Q: The target is the sulfur acceptor protein CsdE from Gammaproteobacteria: MTELNRNAIQAQLKACTSKEATFKELVSLSKQLERLTDAEKIEENKVKGCESAVWLIERQENGVCSFKADSDAKLMRGVLMVILSLANGHSKAELQATDLAAELNEFNLSSYLTSSRTNGILGILQQIQT

The starting antibody Fv, numbered sequentially along each chain, is: VH: EVQLVESGGGLVQPGGSLKLSCAASGFTFSNYYMNWVRQAPGKGLEWVARINPIKYGGDTYYADSVKDRFTISRDDSKNTAYLQMNNLKTEDTAVYYCARTDGSNGDAFDYWGQGTLVTVSS VL: QTVVTQEPSLTVSPGGTVTLTCGSSTGAVTTKHIVNWVQQKPGQAPRGLIGSKGKKLSGTPARFSGSLLGGKAALTLSGVQPEDEAEYYCLLFHRRLWVFGGGTKLTVL

The predicted pose of the binder on its target:
């Protein structure tokens, strides 16, 4: 499954000048996220500490990581599209060597973030890097 | 046997354009990162560009010295990586190598071509 | 802008031990960094030696080892042979980009 280019996603989100515009763009991104099956939505795939349910599945092929993710929350699914654009197609060593939180900060998501949402997102990034 | 063979080098005037090719064989090309690395005469190695596998989005990355002038690309059906070089400058004169990076092998630059010479001179 | 620093030249006697270092302007090199080592003999294309976490590539002689030492990456040659006379480059990965060091010319006398 080809995912959206990170630069295109970043440009679209940076063009948002209001909370409403940001949320509308996240909803648009959420529609592009490939959803997980019920068989994939099991407790061992669940990310701890998220306000909404979030699942994350990692696969590797020739040392290159590929992730799938889902959430019950629509806006979180939009954020997951951003996160996957940063993570997919890279070795675990590259992901561990990259400040993913700093890169995510370049996407103009502050109007979505609460302290609990920020903590949940950091948990997702930490699991990607583990 | 893994092989990388660069071609397309030559003499070009400043401001000109040139496209390099890196023909690959002996491995599943579509699974690997491909890089261009150059070496000016009598100088050290300089990383130029990288392209990720297309199935993971095909992201491209460039050294600041070539950004906006060079474009890396790949055609997996031909097992070939390319470097389109525009607005060439005399400081772009170098031997250009292609190399693959293997995530399963410590992200190593494990196989290199023999290089192709690009000379940018009036 | 990241600068990767290597000794410009080192000399070692055959059979001796030498350690080449690779430092970063961004801070100490740690286990969270990706470090590569590449050998280039005169008139030849470069050849990969060592990947991340000291991973020896196929064909890399046992006398080569990669490690971290005092906040720098290190390449140690134990029992140096005359054919090890070459230029050695390290590469570091920073902000999704590779950066070569300036190279160390190893002379075996």
């Amino acid at each position: 499954m080809t995912e959206l280019n990170r630069n295109a996603i970043q440009a679209q989100l940076k063009a948002c000048t209001s909370k409403e515009a940001t949320f509308k763009e996240l909803v648009s991104l959420s529609k592009q996220l490939e959803r997980l099956t019920d068989a994939e939505k099991i407790e061992e795939n669940k990310v701890k500490g998220c306000e909404s349910a979030v699942w994350l599945i990692e696969r590797q092929e020739n040392g290159v990581c590929s992730f799938k993710a889902d959430s019950d929350a629509k806006l979180m699914r939009g954020v997951l599209m951003v996160i996957l654009s940063l993570a997919n197609g890279h070795s675990k060593a590259e992901l561990q060597a990259t400040d993913l939180a700093a890169e995510l900060n370049e996407f103009n998501l502050s109007s979505y973030l609460t302290s609990s949402r920020t903590n949940g997102i950091l948990g997702i990034l930490q699991q990607i890097q583990t | 046997e893994v092989q990388l063979v660069e071609s397309g080098g030559g003499l070009v005037q400043p401001g000109g354009s040139l496209k390099l090719s890196c023909a690959a064989s002996g491995f599943t090309f579509s699974n690997y990162y491909m890089n261009w690395v150059r070496q000016a005469p009598g100088k050290g190695l300089e990383w130029v560009a990288r392209i990720n596998p297309i199935k993971y989005g095909g992201d491209t990355y460039y050294a600041d010295s070539v950004k906006d002038r060079f474009t890396i690309s790949r055609d997996d059906s031909k097992n070939t990586a390319y470097l389109q070089m525009n607005n060439l400058k005399t400081e772009d004169t170098a031997v250009y190598y292609c190399a693959r990076t293997d995530g399963s092998n410590g992200d190593a630059f494990d196989y290199w071509g023999q290089g192709t010479l690009v000379t940018v001179s009036s | 802008q990241t600068v990767v620093t290597q000794e410009p030249s080192l000399t070692v006697s055959p059979g001796g031990t030498v350690t080449l270092t690779c430092g970063s302007s961004t801070g100490a090199v740690t286990t969270k960094h990706i470090v590569n080592w590449v050998q280039q003999k005169p008139g030849q294309a470069p050849r990969g030696l060592i990947g991340s976490k000291g991973k020896k590539l196929s064909g890399t002689p046992a006398r080569f080892s990669g490690s971290l030492l005092g906040g720098k990456a290190a390449l140690t040659l134990s029992g140096v042979q005359p054919e090890d006379e070459a230029e050695y480059y390290c590469l570091l990965f920073h902000r999704r980009l590779w950066v070569f060091g300036g190279g160390t010319k190893l002379t075996v006398l």

Where do they meet?

A: The heavy chain reaches target Glu61, Asn62, Val64, Gly89 and Ser91. The light chain meets target Leu86, His90 and a largely helical stretch from Ala93 to Glu103, and both chains contact target Glu94. All structures and binding outcomes here are computed predictions, not measurements.

Q: What does heavy P53L, in CDR-H2, do?

A: It greatly improves predicted binding and becomes the baseline. Neither residue holds a steady target contact, but heavy Tyr56 gains packing against target Ser66 and Asn88, and the heavy Gly57 backbone bonds to target Asn5. Removing proline's constraint may let the loop settle better.

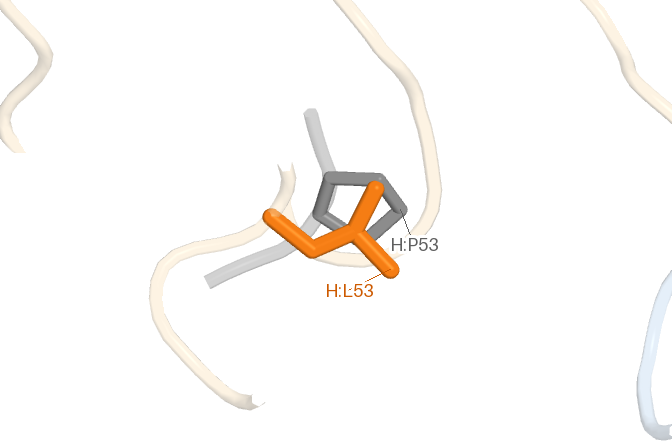
Heavy P53L is shown with the old side chain gray and the new one orange; target residues, blue elsewhere, are too distant to appear. The close-ups each come from a single predicted structure, whose polar contacts are dashed; the text follows the consensus of the predictions, so the two can differ.

Q: What about heavy K55R in CDR-H2 with heavy G103M in CDR-H3?

A: Predicted binding is improved, and both swaps join the baseline. Arginine keeps lysine's salt bridge to target Glu61, while methionine rests against target Gly63 and Val64, where glycine offered little. The added nonpolar contact may help, though this round cannot separate the swaps.

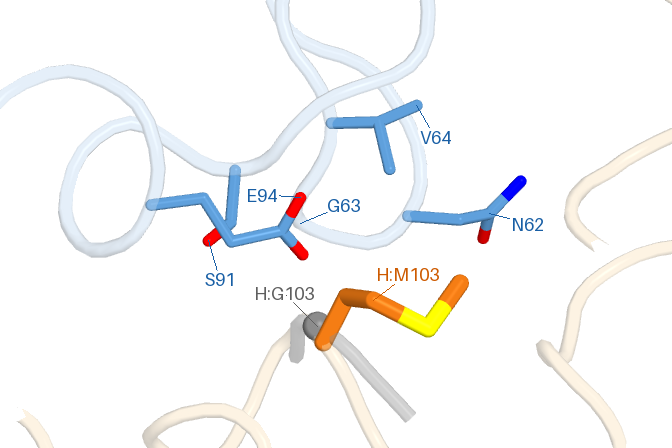
Heavy G103M is shown near target Asn62, Gly63 and Val64.

Q: And heavy D107P in CDR-H3 with light I34M in CDR-L1?

A: Predicted binding is sharply reduced. Proline loses aspartate's hydrogen bond to target Ser91, and methionine keeps isoleucine's contacts with target Ala93 and Glu94 but misses Ala97. Either loss, or a stiffer loop, could be responsible.

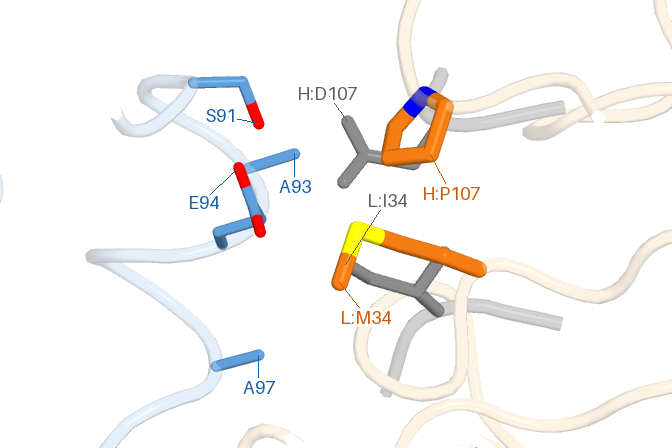
Light I34M and heavy D107P appear with target Ser91, Ala93, Glu94 and Ala97.

Q: How do light K32Y and I34N, both in CDR-L1, fare?

A: They greatly reduce predicted binding. Lysine only grazed the target, whereas isoleucine lay against target Ala93, Glu94 and Ala97. Neither replacement keeps a steady contact, and the antibody shifts position. Polar asparagine may suit those alanines poorly, but its effect is not isolated.

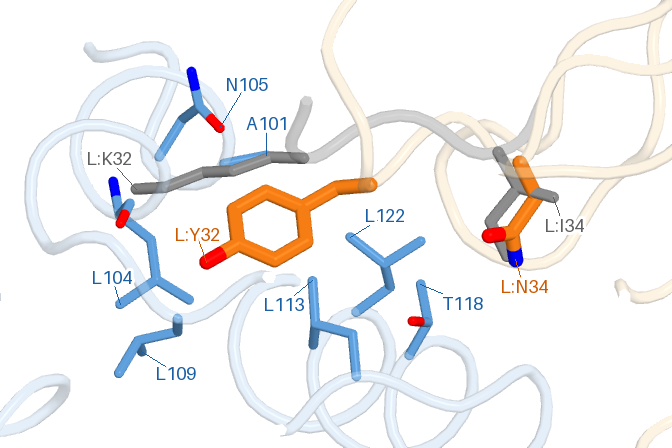
Light K32Y and I34N are shown near target Ala101, Leu104 and Asn105, with the old binder overlaid on the new pose.

Q: Does heavy G57S, in CDR-H2, matter?

A: Predicted binding is essentially unchanged, so glycine stays. Glycine skims target Asn5, and serine similarly skims target Glu3 and Leu4. The salt bridge from heavy Arg55 to target Glu61 disappears, suggesting it is not essential.

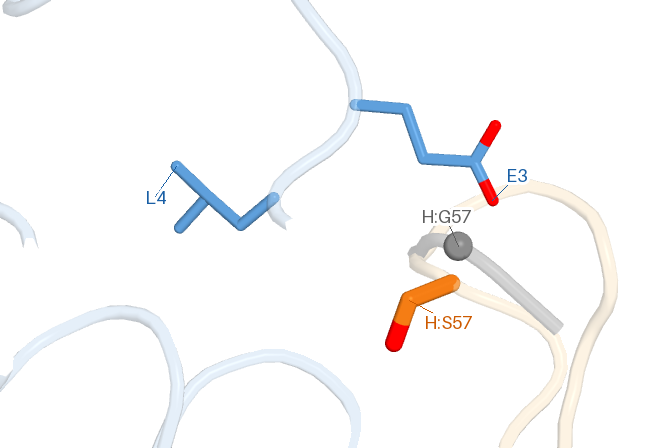
Heavy G57S sits beside target Glu3 and Leu4.

Q: What happens with light R96T, in CDR-L3?

A: There is a large reduction in predicted binding. Despite lying near the like-charged target Arg6, arginine forms hydrogen bonds to target His90 and the Leu86 backbone, a salt bridge to Glu103, and packing against Thr98. Short, neutral threonine replaces none of these, which probably explains the cost.

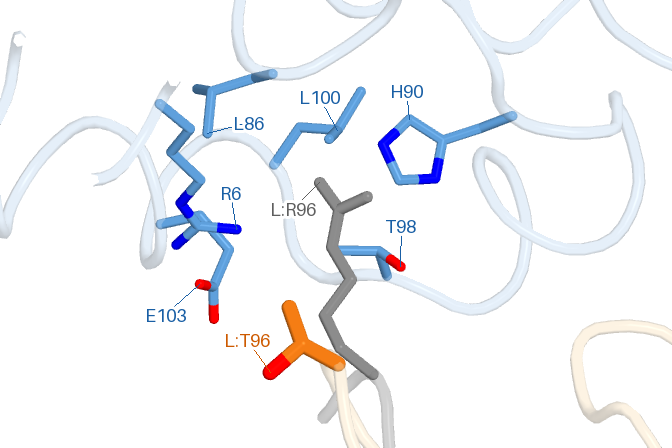
Light R96T is drawn among target Arg6, Leu86, His90, Thr98 and Glu103.

Q: And heavy D107Y, on its own?

A: Predicted binding is strongly reduced. Tyrosine removes a like-charge pairing with target Glu94 and hydrogen-bonds to it, but gives up the bond to target Ser91. Proline lost that bond too, so a small hydrogen-bond acceptor seems to suit this spot.

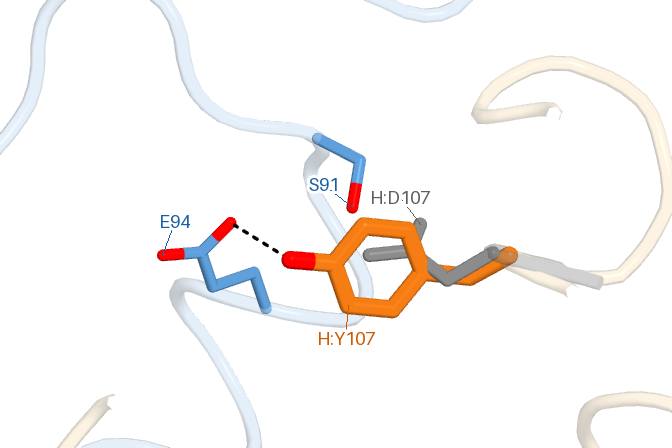
Heavy D107Y appears beside target Ser91 and Glu94.

Q: What does heavy Y56N do in CDR-H2?

A: It reduces predicted binding. The tyrosine spreads across target Met1, Val64, Ser66, Asn88 and Gly89, while asparagine reaches only Gly89. Spanning this patch of strand and loop apparently takes a broad side chain.

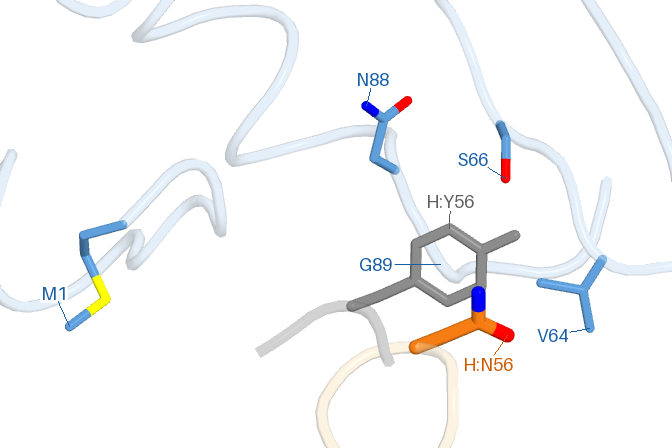
Heavy Y56N is shown with target Met1, Val64, Ser66, Asn88 and Gly89.

Q: How about heavy M103R?

A: Predicted binding is reduced. Arginine keeps contact with target Val64 and trades Gly63 for Ser91, while heavy Asn31, Tyr33 and Arg55 each lose a contact. A charged group may sit less comfortably beside the valine than methionine does.

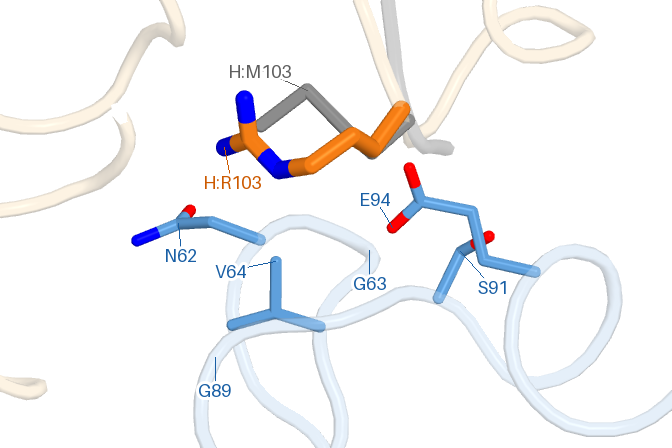
Heavy M103R lies near target Gly63, Val64 and Ser91.

Q: What if heavy R55Y comes with light R96N?

A: The pair reduces predicted binding. Tyrosine loses the salt bridge to target Glu61 and finds no steady partner. Asparagine only brushes target Arg6, His90 and Glu103. The threonine round suggests the light swap contributes, though its share is unknown.

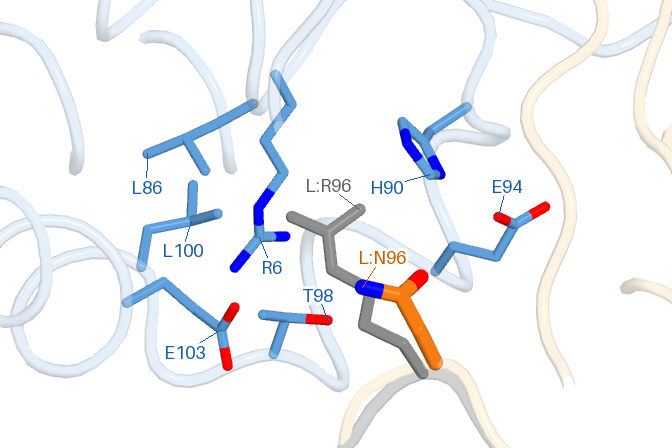
Light R96N is drawn with target Arg6, Leu86, His90 and Glu103.

Q: And light F93K, in CDR-L3?

A: Predicted binding is reduced. Phenylalanine lies against target Glu94 and Ala97; lysine instead forms a salt bridge to Glu94, and heavy Tyr33 loses its hold on that glutamate. The new charge pair apparently does not repay the lost contacts.

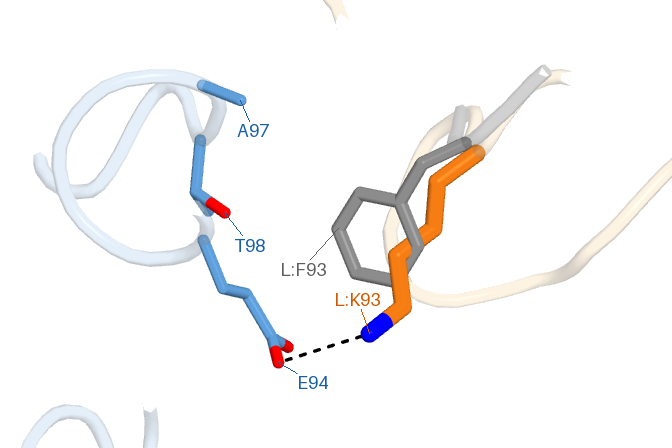
Light F93K appears with target Glu94, Ala97 and Thr98.

Q: What comes of heavy G57Y with light K32Y?

A: Predicted binding is greatly reduced. Heavy Tyr57 adds packing against target Glu3, Leu4 and Asn5 that glycine lacked, and light Tyr32 remains marginal. Elsewhere, heavy Tyr33 and Asp107 lose packing against target Glu94. Added bulk may disturb the fit, but neither swap is tested alone.

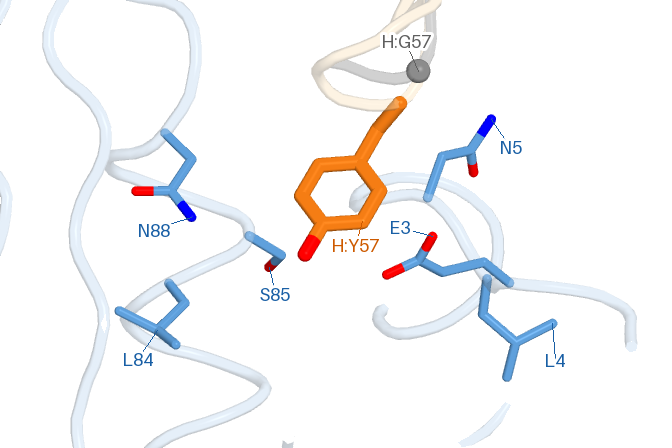
Heavy G57Y is shown beside target Glu3, Leu4 and Asn5.

Q: How does heavy L53M compare?

A: It leaves predicted binding about the same, and leucine stays. In this baseline leucine touches target Val64, and so does methionine, suggesting that either nonpolar side chain serves.

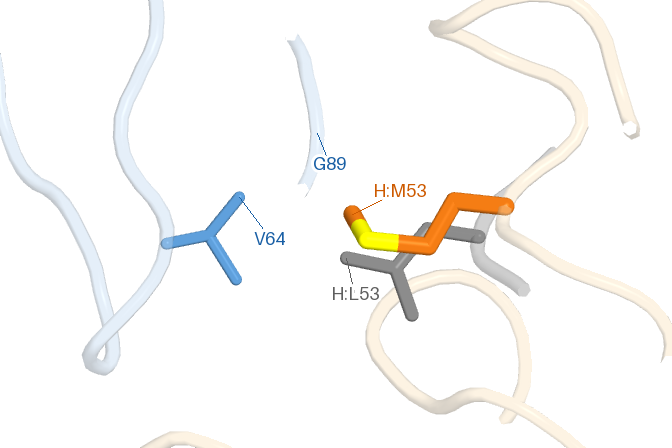
Heavy L53M sits near target Val64 and Gly89.

Q: What about heavy N31Q, in CDR-H1, with light R96H?

A: Together they reduce predicted binding. Glutamine replaces packing against target Asn62 with a hydrogen bond. Histidine bonds to target Arg6 and Glu103, but lacks arginine's salt bridge and its bonds to target Leu86 and His90. That loss is a plausible cause, although glutamine could contribute.

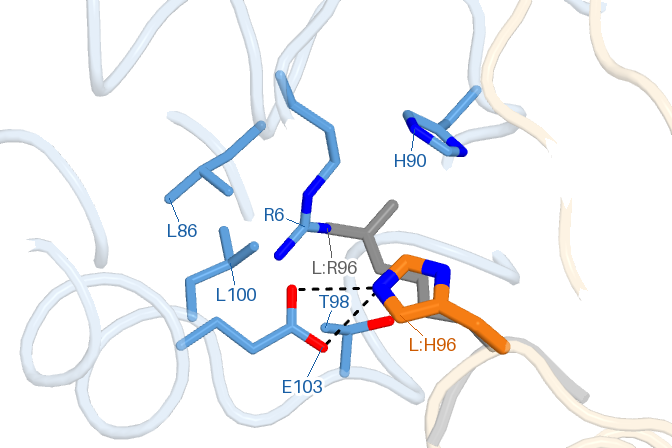
Light R96H is drawn among target Arg6, Leu86, His90 and Glu103.

Q: And light I34V with light F93Y?

A: Predicted binding holds level, so the baseline stands. Valine keeps only target Ala93 from isoleucine's contacts, while tyrosine covers target Glu94 and Ala97 as phenylalanine does. Keeping a branched side chain and a ring seems sufficient.

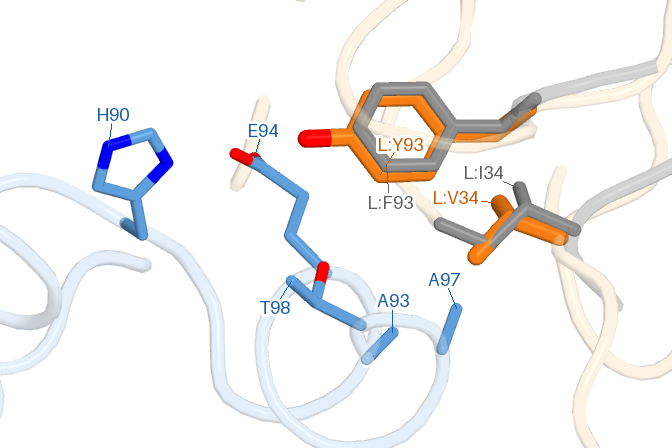
Light F93Y and I34V appear with target Ala93, Glu94 and Ala97.

Q: What do heavy N52D, in CDR-H2, and light V29I, in CDR-L1, do?

A: They improve predicted binding, and both enter the baseline. Heavy position 52 hardly reaches target His90 before or after, and light position 29 has no steady contact, so their own contacts do not explain it. Heavy Arg50 and light Arg96 regain salt bridges to target Glu94, hinting at an indirect effect.

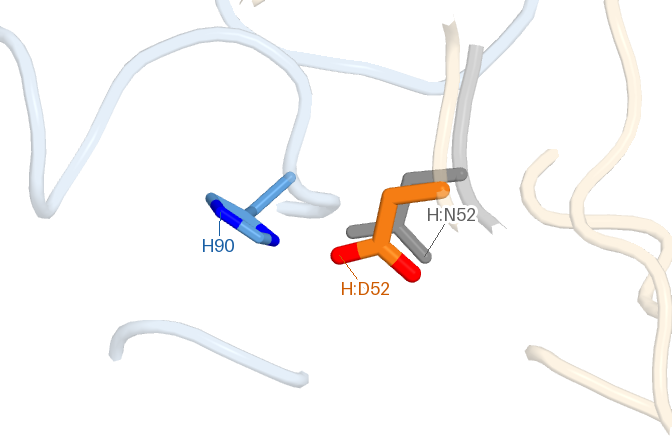
Heavy N52D is shown near target His90.

Q: And light S52F, in CDR-L2?

A: Predicted binding is effectively unchanged, and serine stays. Phenylalanine reaches target Ala93 where serine had no steady contact, but the addition brings no evident benefit.

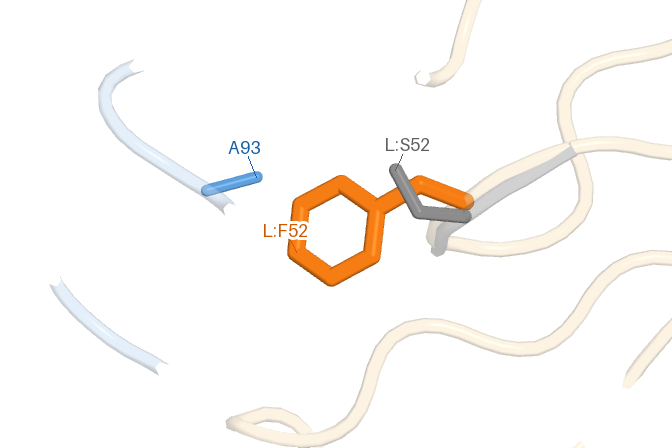
Light S52F lies beside target Ala93.

Q: Which design ranks highest overall?

A: The one carrying heavy N52D, P53L, K55R and G103M with light V29I, whose predicted binding is greatly improved over the start: VH: EVQLVESGGGLVQPGGSLKLSCAASGFTFSNYYMNWVRQAPGKGLEWVARIDLIRYGGDTYYADSVKDRFTISRDDSKNTAYLQMNNLKTEDTAVYYCARTDMSNGDAFDYWGQGTLVTVSS VL: QTVVTQEPSLTVSPGGTVTLTCGSSTGAITTKHIVNWVQQKPGQAPRGLIGSKGKKLSGTPARFSGSLLGGKAALTLSGVQPEDEAEYYCLLFHRRLWVFGGGTKLTVL

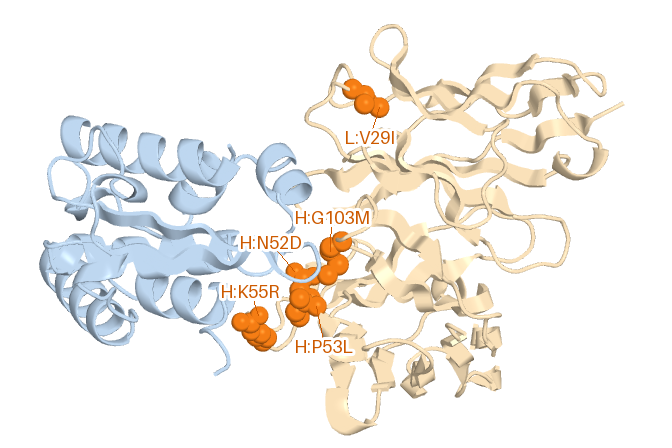
The final complex shows the target in pale blue and the binder in pale orange, with side chains that differ from the start as orange spheres.

Q: What does this target want from a binder?

A: On the light chain, the predictions favor Arg96, long and charged enough to link target Leu86, His90, Glu94 and Glu103. They also favor a branched nonpolar residue at light 34 and an aromatic one at light 93, against the helix bearing target Glu94.

On the heavy chain, they favor Asp107 bonding to target Ser91, and Tyr56, Met103 and leucine or methionine at 53 around target Val64. Heavy Tyr33 and Arg50 also engage target Glu94, though no swap tests them.

They disfavor proline at heavy 53, tyrosine at heavy 107, shorter side chains at light 96 or heavy 56, and positive charge in place of packing at heavy 103 or light 93. An extra contact alone is no assurance of better predicted binding.